# Substitutions in a minibinder against a SnoaL-like protein

The target is a SnoaL-like domain-containing protein from Pseudomonadota.

Here is its sequence: MQNIKQTVIDALQTLVSNPEHDENKIAVFFDPSYQQVVDGKQLDYSGFIQHIAALKSHTKHMSVSIKSIVAENDTVFTHHYVNVEKNQGERSEFEVFARFTLASGRIICCEELTRMISGAPNDRDLGSRS

And here is our starting binder: MSKEKLLSWQELINFLFLRLGNMLKFEPNPKEQVKKVIKFFKAMLKFFKKYEKEFKSGKELSAYELNAKIQEFDEIFDKEEN

A model of the two together, with the target as the first chain:
């Protein structure tokens, strides 16, 4: 039996906690057909990869803390927090509720809502910024 | 277009150990934590022995192959008794 919860955990760790942008490692967990919706903004796989690259180029460190994770059928829901330290030391924290859909052990879709808990007002869209 | 890079079996093993740490973070009961650790290492031994020859050859893995091996590890882990 596939452990799709663990796949999502691994994916979040690869995306968030890895300081380098590594498309080969992202491809382990995300299918090329991937579609993302973050606070109503949609990205395909190419746009998602570009977004992650841009985010990592402006950040010194990021971490993810998963508070809750549940699975039903091919869907995984998470309640998690992302902490971001920008290159100049500024810090932000975001609360995320996300719905992941998987096929053949890879993530094909994510729909999420984010809320900035703390940080600079101009960082509110970090999760969806191109 | 850039050429796709292959991933090493060491990277596969690193992913599996990271998931052990994550499993323990979500298990507050020490008795169940120890059960999961024992179960994990039993599964790891079976998994590594199954692929020992392939790993000794230095064969590298595509992202798809690495994902498939992670899924196979999950199956071994789920079946392992503790």
């Amino acid at each position: 039996m596939q452990n799709i919860k663990q796949t999502v955990i691994d994916a979040l760790q690869t995306l968030v906690s890895n300081p380098e942008h590594d498309e080969n490692k992202i491809a382990v967990f995300f299918d090329p057909s991937y579609q993302q919706v973050v606070d109503g903004k949609q990205l395909d796989y190419s746009g998602f990869i570009q977004h992650i690259a841009a985010l990592k180029s402006h950040t010194k460190h990021m971490s993810v803390s998963i508070k809750s994770i549940v699975a039903e059928n091919d869907t995984v829901f998470t309640h998690h927090y992302v902490n971001v330290e920008k290159n100049q030391g500024e810090r932000s924290e975001f609360e995320v509720f996300a719905r992941f859909t998987l096929a053949s052990g890879r993530i094909i879709c994510c729909e999420e809502l984010t809320r900035m808990i703390s940080g600079a007002p101009n960082d509110r869209d970090l999760g969806s910024r191109s | 277009m850039s050429k796709e890079k292959l991933l090493s079996w060491q990277e596969l093993i690193n992913f599996l150990f990271l998931r052990l740490g994550n499993m323990l973070k979500f298990e507050p009961n020490p008795k169940e934590q120890v059960k999961k650790v024992i179960k994990f290492f039993k599964a790891m031994l079976k998994f590594f022995k199954k692929y020992e020859k392939e790993f000794k050859s230095g064969k590298e893995l595509s992202a798809y192959e690495l994902n498939a091996k992670i899924q196979e590890f999950d199956e071994i882990f789920d079946k392992e008794e503790n």

Every structure and every verdict on binding that follows is a prediction from a computed model of the interface, not a measurement.

1. We begin with lysine in place of the binder's Leu6, a loop residue with no steady contact on the target. With this substitution, the starting design is predicted to be far outperformed, so this candidate becomes our working design. Lys6 takes over from binder Lys5 against the target's Asn24, while binder Met1 reaches target Glu23 and binder Glu11 reaches target Lys25. A long side chain with a charged tip probably suits this polar surface better than leucine.

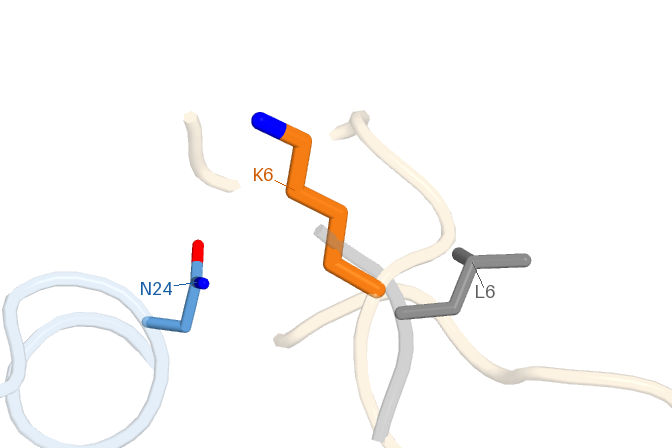
Lysine (orange) in place of binder Leu6 (gray), with target Asn24 in blue. Throughout, dashed lines are the polar contacts of just the one model drawn; some don't hold up in repeat predictions, and the text doesn't count them.

2. Next is glutamine in place of Asn67, in the binder's third helix, where asparagine hydrogen-bonds to the backbone of target Val28 and Gly105. The substitution strongly disfavors predicted binding, and we keep the asparagine. The complex cannot be modelled with confidence, so we can only infer that the extra methylene pushes the amide out of register with those backbone partners.

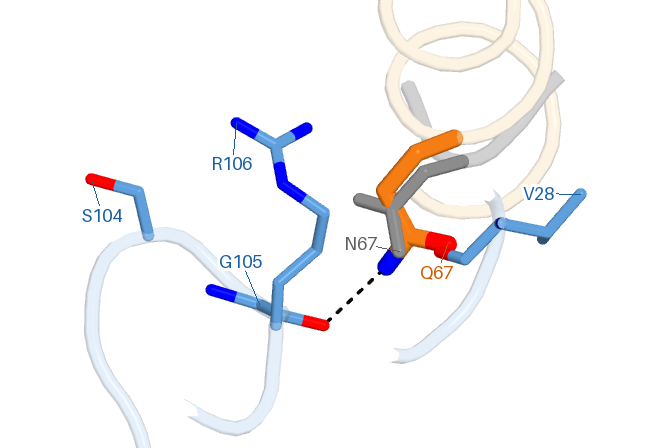
Glutamine in place of binder Asn67, with target Val28, Ser104, Gly105 and Arg106.

3. Now take lysine in place of the neighboring Leu66, which rests against the target's Val28. This variant is predicted to be a much weaker binder than the working design, and we drop it. No reliable arrangement emerges, but a plausible cost is putting a charge where two hydrophobic side chains meet.

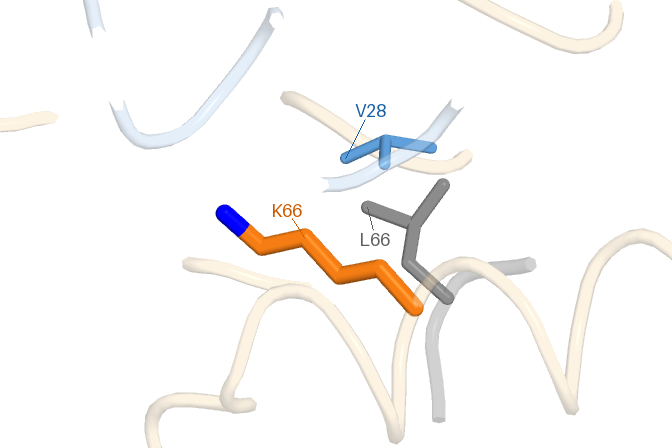
Lysine in place of binder Leu66, with target Val28.

4. One helical turn back, we try glycine in place of Ala63, which sits against target Ala27 and Val28. According to the prediction, this candidate binds worse than the working design, so alanine stays. Gly63 only grazes those residues and target Asn24. Binder Asn67 gains some packing, but binder Glu11 loses target Lys25. Removing the methyl group probably loosens a close fit, and glycine may also destabilize the helix.

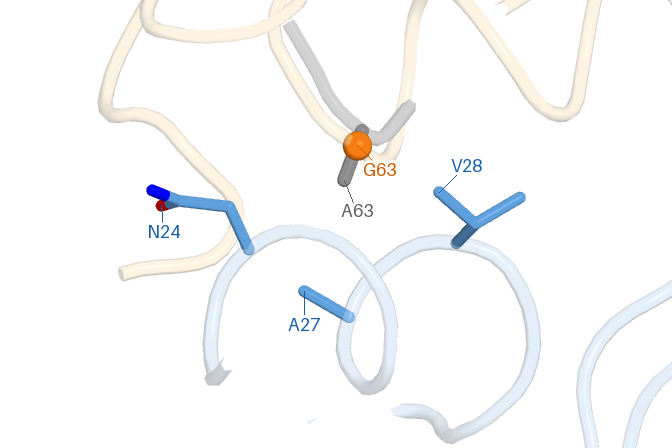
Glycine in place of binder Ala63, with target Asn24, Ala27 and Val28.

5. Still in that helix, consider tyrosine in place of Ile70, which contacts the target's Phe29. The binder is now expected to bind far less readily, and we keep isoleucine. There is no trustworthy structure to inspect, though a large ring ending in a hydroxyl may simply not fit here.

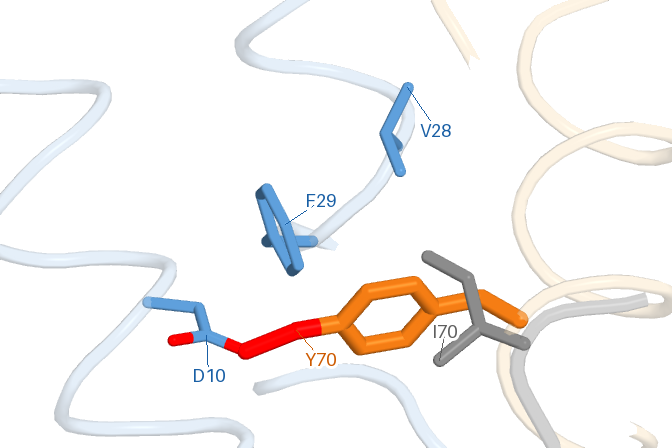
Tyrosine in place of binder Ile70, with target Asp10, Val28 and Phe29.

6. This candidate has tryptophan in place of the binder's Asn67 and threonine in place of its Gln71. Asn67 bonds to the backbone of target Val28 and Gly105, while Gln71 leans on target Gln2 and bonds to the backbone of target Ser104. The pair makes for a far worse predicted binder, and neither is kept. The binder's placement becomes uncertain. Lost hydrogen bonds are a likely cause, but we cannot divide the blame between the substitutions.

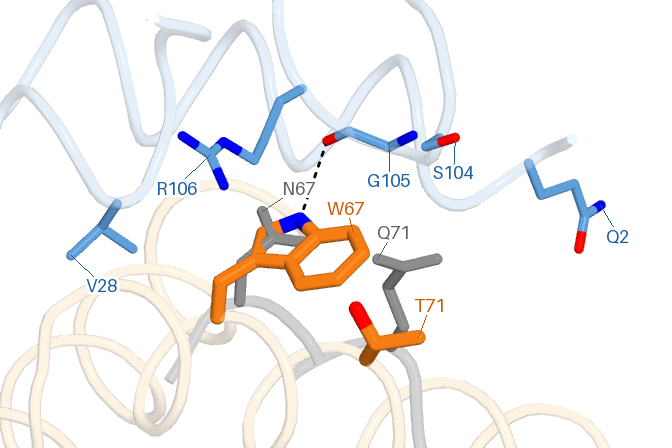
Tryptophan and threonine in place of binder Asn67 and Gln71, with target Gln2, Val28, Ser104, Gly105 and Arg106.

7. We cross to the binder's first helix for methionine in place of Phe15, whose ring lies against target Lys25 and Phe29. If we make this substitution, the working design remains the better predicted binder, so it stands. Met15 keeps both partners and adds target Val28. Elsewhere, binder Lys5 and Asp74 gain contacts, while binder Met1 and Lys6 lose theirs with target Glu23 and Asn24. Those losses in the loop may outweigh the gains.

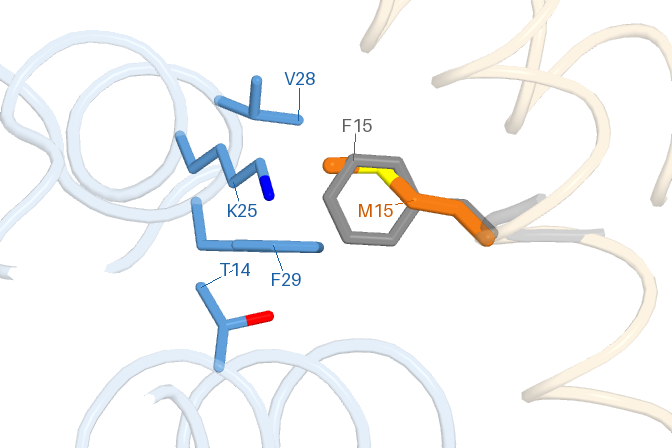
Methionine in place of binder Phe15, with target Thr14, Lys25, Val28 and Phe29.

8. Further along that helix comes histidine in place of Asn22, which hydrogen-bonds to the target's Gln13. This disfavors binding in the model, and we leave it behind. His22 touches target Ile9 and Gln13 without making the hydrogen bond, and binder Met1 loses target Glu23. The ring's extra bulk seems a poor trade for a well-placed polar interaction.

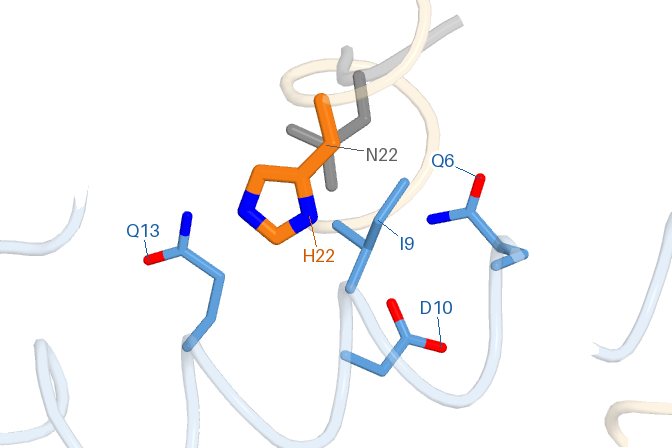
Histidine in place of binder Asn22, with target Gln6, Ile9, Asp10 and Gln13.

9. Now we put aspartate in place of Glu11, a residue of the binder's first helix that lies against target Lys25. This variant is predicted to be a stronger binder, and it becomes the working design. Asp11 forms a salt bridge with that lysine, and binder Asp74 picks up target Asn3. The charge is unchanged, so the shorter side chain probably positions it better.

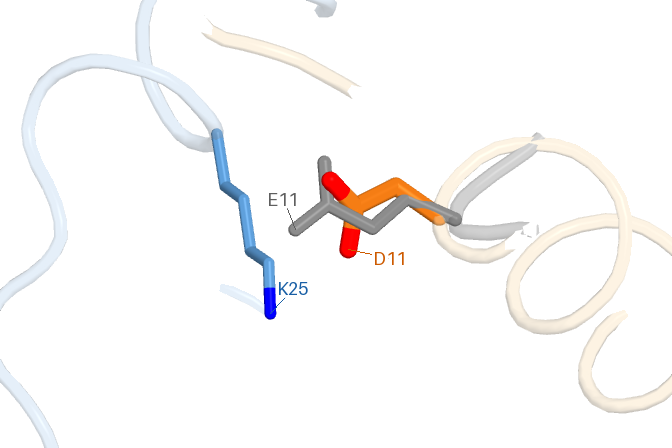
Aspartate in place of binder Glu11, with target Lys25.

10. Back in the binder's opening loop, we try proline in place of Leu7, which contacts target Asn24. The prediction has this candidate binding far worse than the working design, so leucine stays. We get no dependable picture of the complex. Proline restricts the backbone and removes its amide hydrogen, which could distort the loop, and it also lacks leucine's reach.

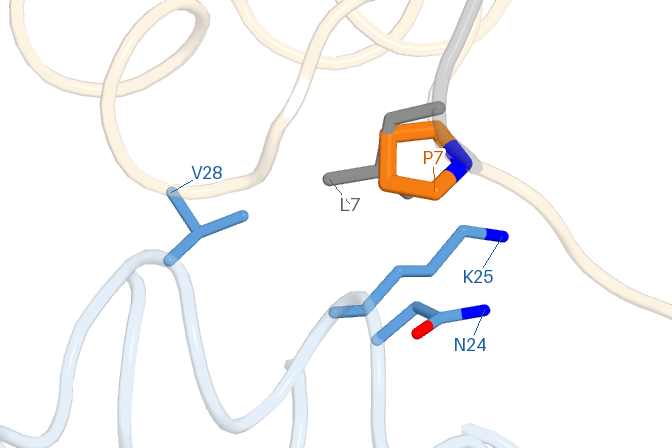
Proline in place of binder Leu7, with target Asn24, Lys25 and Val28.

11. What about valine in place of that same Leu7, beside target Asn24? The binder is again predicted to bind far less readily, and we discard the candidate. Val7 still touches Asn24, but the loop's contacts shift. Binder Met1 loses target Glu23 and Asn24, binder Lys5 moves against Asn24, and binder Lys6 trades its packing there for a backbone hydrogen bond. Together with proline, this suggests that leucine's particular shape helps arrange the whole loop.

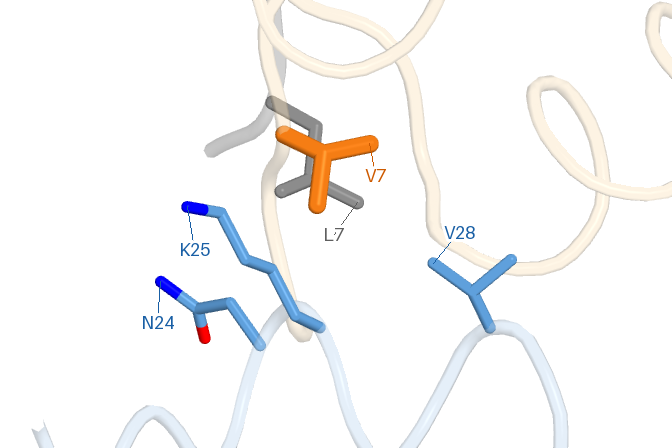
Valine in place of binder Leu7, with target Asn24, Lys25 and Val28.

12. Here we alter two binder helices, with methionine in place of Phe26 and valine in place of Leu66. The phenylalanine contacts target Ile9 and Ile66, and the leucine contacts target Val28. Against this target, the pair makes for a better predicted binder, and both enter the working design. Met26 keeps the target's Ile66, and Val66 keeps its Val28. Binder Phe15 also reaches Val28, binder Asn22 moves its hydrogen bond from target Gln13 to Asp10, and binder Ile70 leaves target Phe29. Slimmer hydrophobic side chains may let the helices settle differently, though we cannot credit either alone.

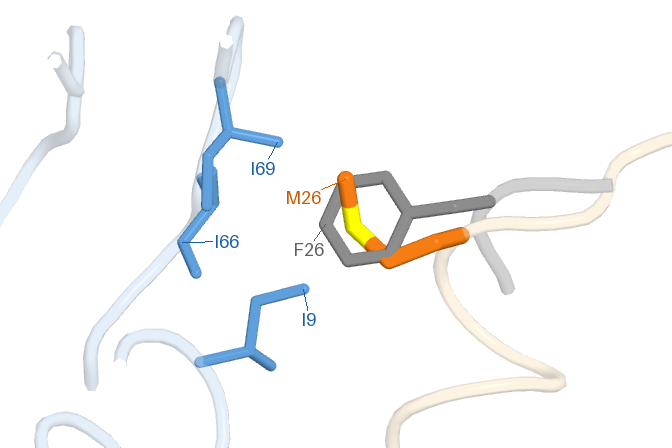
Methionine in place of binder Phe26, with target Ile9, Ile66 and Ile69.

13. At the binder's tip, we try glutamine in place of Met1, which touches target Glu23 and Asn24. If we make the substitution, the working design is about matched in predicted binding, and we keep methionine. Gln1 hydrogen-bonds to Asn24 and to the backbone of Glu23. At a chain end, such bonds may do little more than replace bonds to water.

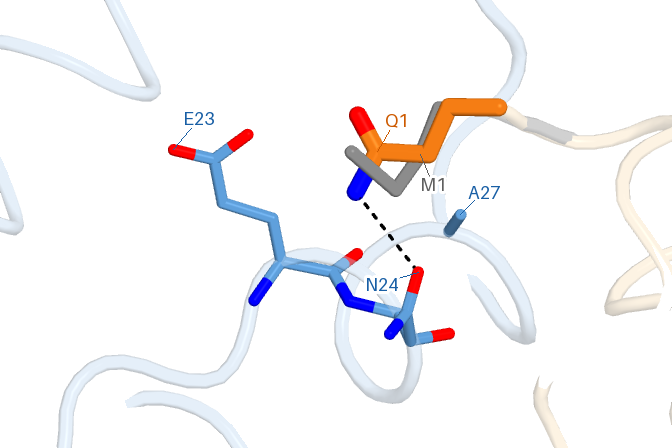
Glutamine in place of binder Met1, with target Glu23, Asn24 and Ala27.

14. This candidate combines leucine in place of binder Phe15 with glutamate in place of binder Tyr64. The phenylalanine contacts target Lys25, Val28 and Phe29, while the tyrosine, in the third helix, contacts target Pro32 and Arg106. Together they have a roughly neutral influence on computed binding, so the working design stands. Leu15 holds Val28 and Phe29, whereas Glu64 only brushes Arg106 despite their opposite charges. From this candidate alone, we cannot tell whether both substitutions are neutral or their effects cancel.

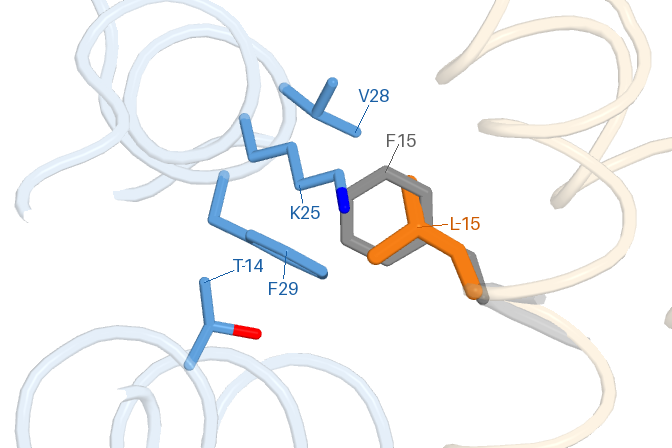
Leucine in place of binder Phe15, with target Thr14, Lys25, Val28 and Phe29.

15. Now consider leucine in place of both Asn67 and Gln71 in the binder. Between them, these amides hydrogen-bond to the target's Gln2 and to its backbone at Val28, Ser104 and Gly105. The variant is a weaker predicted binder than the working design, and we set it aside. Leu67 rests against target Arg106, and Leu71 scarcely reaches Gln2. Leucine side chains cannot make those hydrogen bonds, which probably explains the pair's cost.

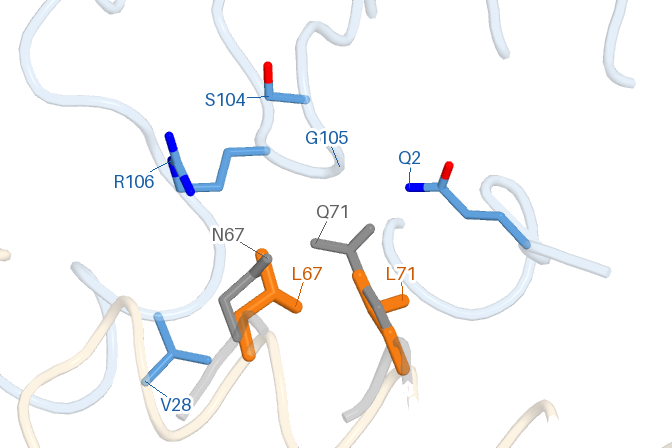
Leucines in place of binder Asn67 and Gln71, with target Gln2, Val28, Ser104, Gly105 and Arg106.

16. Further along the third helix, we put tyrosine in place of Glu75, which only skims the target's Met1. According to the prediction, this candidate binds much like the working design, and it is not carried forward. Tyr75 finds no steady partner, so this position probably lies outside the useful interface.

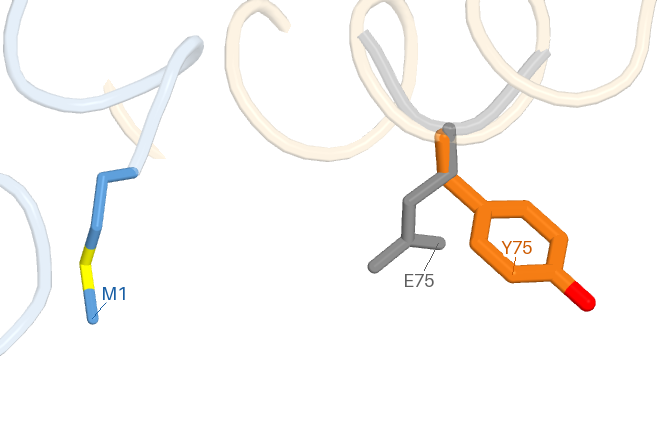
Tyrosine in place of binder Glu75, with target Met1.

17. Next is glutamate in place of the binder's Asp11, which in the current working design makes only glancing contact with target Lys25. The binder is now expected to bind less readily, so aspartate stays. Glu11 comes close to the target's Asp22, and binder Met1 and Lys6 lose their contacts, despite some new packing elsewhere. The longer side chain plausibly brings two negative charges too near each other.

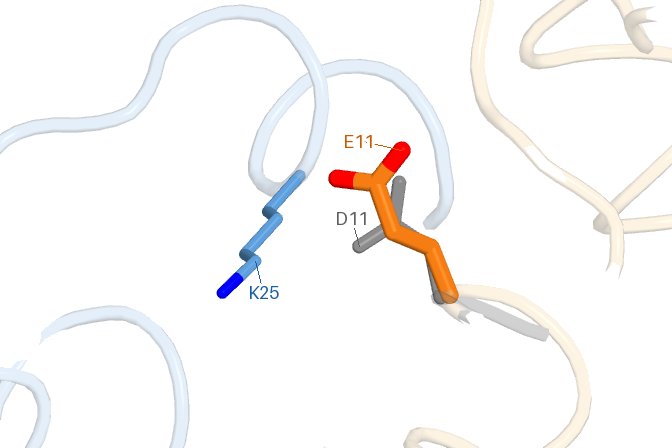
Glutamate in place of binder Asp11, with target Lys25.

18. In the binder's opening loop, we try phenylalanine in place of Ser2, which lightly touches target Ala27 and Pro32. In the model, this makes for an essentially unchanged binder, and we keep serine. The ring lies against target Ala27, Asp31, Pro32 and Tyr45, while binder Met1 shifts from target Asn24 to Ala27. The contacts do not explain why this added packing brings no benefit.

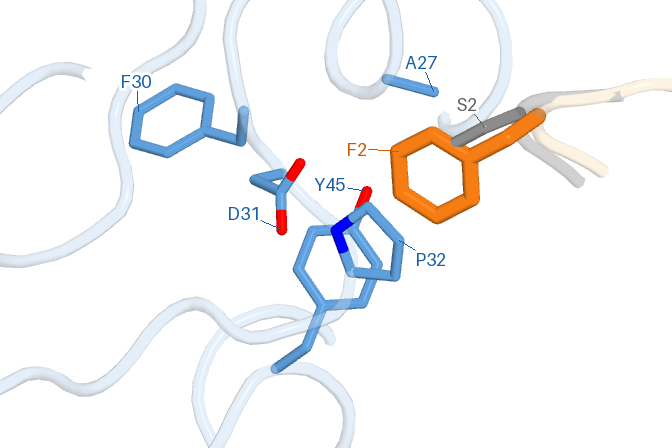
Phenylalanine in place of binder Ser2, with target Ala27, Phe30, Asp31, Pro32 and Tyr45.

19. We now take leucine in place of binder Phe15 on its own, replacing the ring that contacts target Lys25, Val28 and Phe29. With this substitution, the working design is predicted to be outperformed, and we adopt it. Leu15 keeps Val28 and Phe29, and binder Met26 gains target Ile9. Compact, branched leucine may fit this patch better than a broad ring or a flexible methionine. The comparison also suggests that glutamate in place of Tyr64 cancels this benefit in candidate 14.

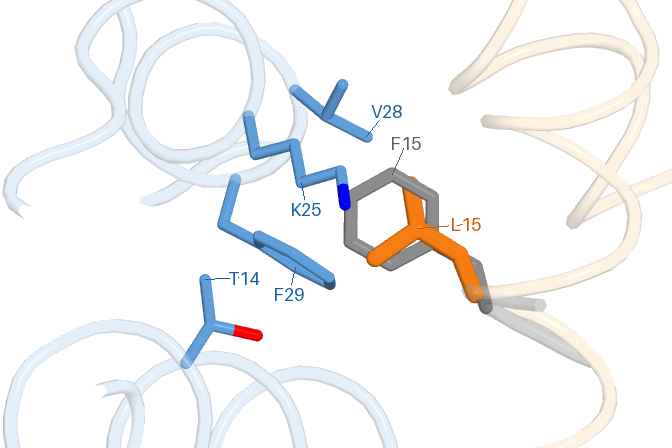
Leucine in place of binder Phe15, with target Thr14, Lys25, Val28 and Phe29.

That makes candidate 19 our best design, predicted to bind far better than the start. It carries lysine in place of Leu6, aspartate in place of Glu11, leucine in place of Phe15, methionine in place of Phe26 and valine in place of Leu66.

Here is its sequence: MSKEKKLSWQDLINLLFLRLGNMLKMEPNPKEQVKKVIKFFKAMLKFFKKYEKEFKSGKELSAYEVNAKIQEFDEIFDKEEN

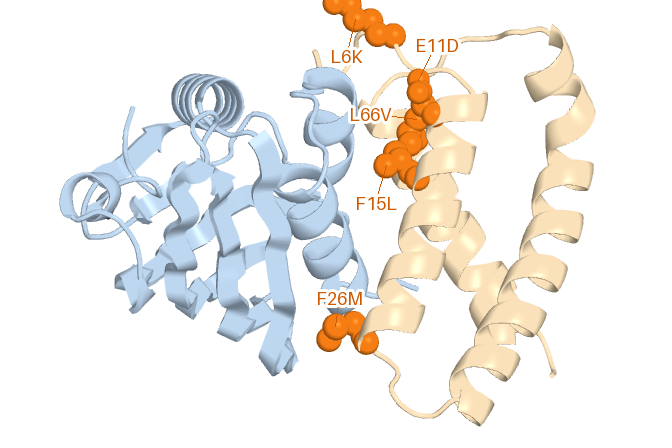
The final complex, with the target in pale blue, the binder in pale orange and the side chains that differ from the start as orange spheres.

So what does this target want from a binder? Around its Ala27, Val28 and Phe29, the predictions favor modest hydrophobic side chains, here the binder's Leu15, Ala63 and Val66. Binder Met26 covers a second hydrophobic patch at target Ile9 and Ile66, and binder Tyr64 appears preferable to glutamate against target Pro32 and Arg106.

The predictions also favor polar groups with just enough reach. The binder's Asn67 and Gln71 bond to the target's backbone, its Arg19 and Asn22 engage target Asp10, and its short Asp11 sits by target Lys25. In the binder's loop, the preference is for Lys6 and Leu7 against target Asn24, while the substitutions tried at binder positions 1, 2 and 75 make little difference.

On these predictions, the things to avoid in the binder are proline or valine at 7, glutamate at 11, methionine at 15, histidine at 22, glycine at 63, lysine at 66 and tyrosine at 70. The same goes for replacing Asn67, where even the closely related glutamine carries a large predicted cost.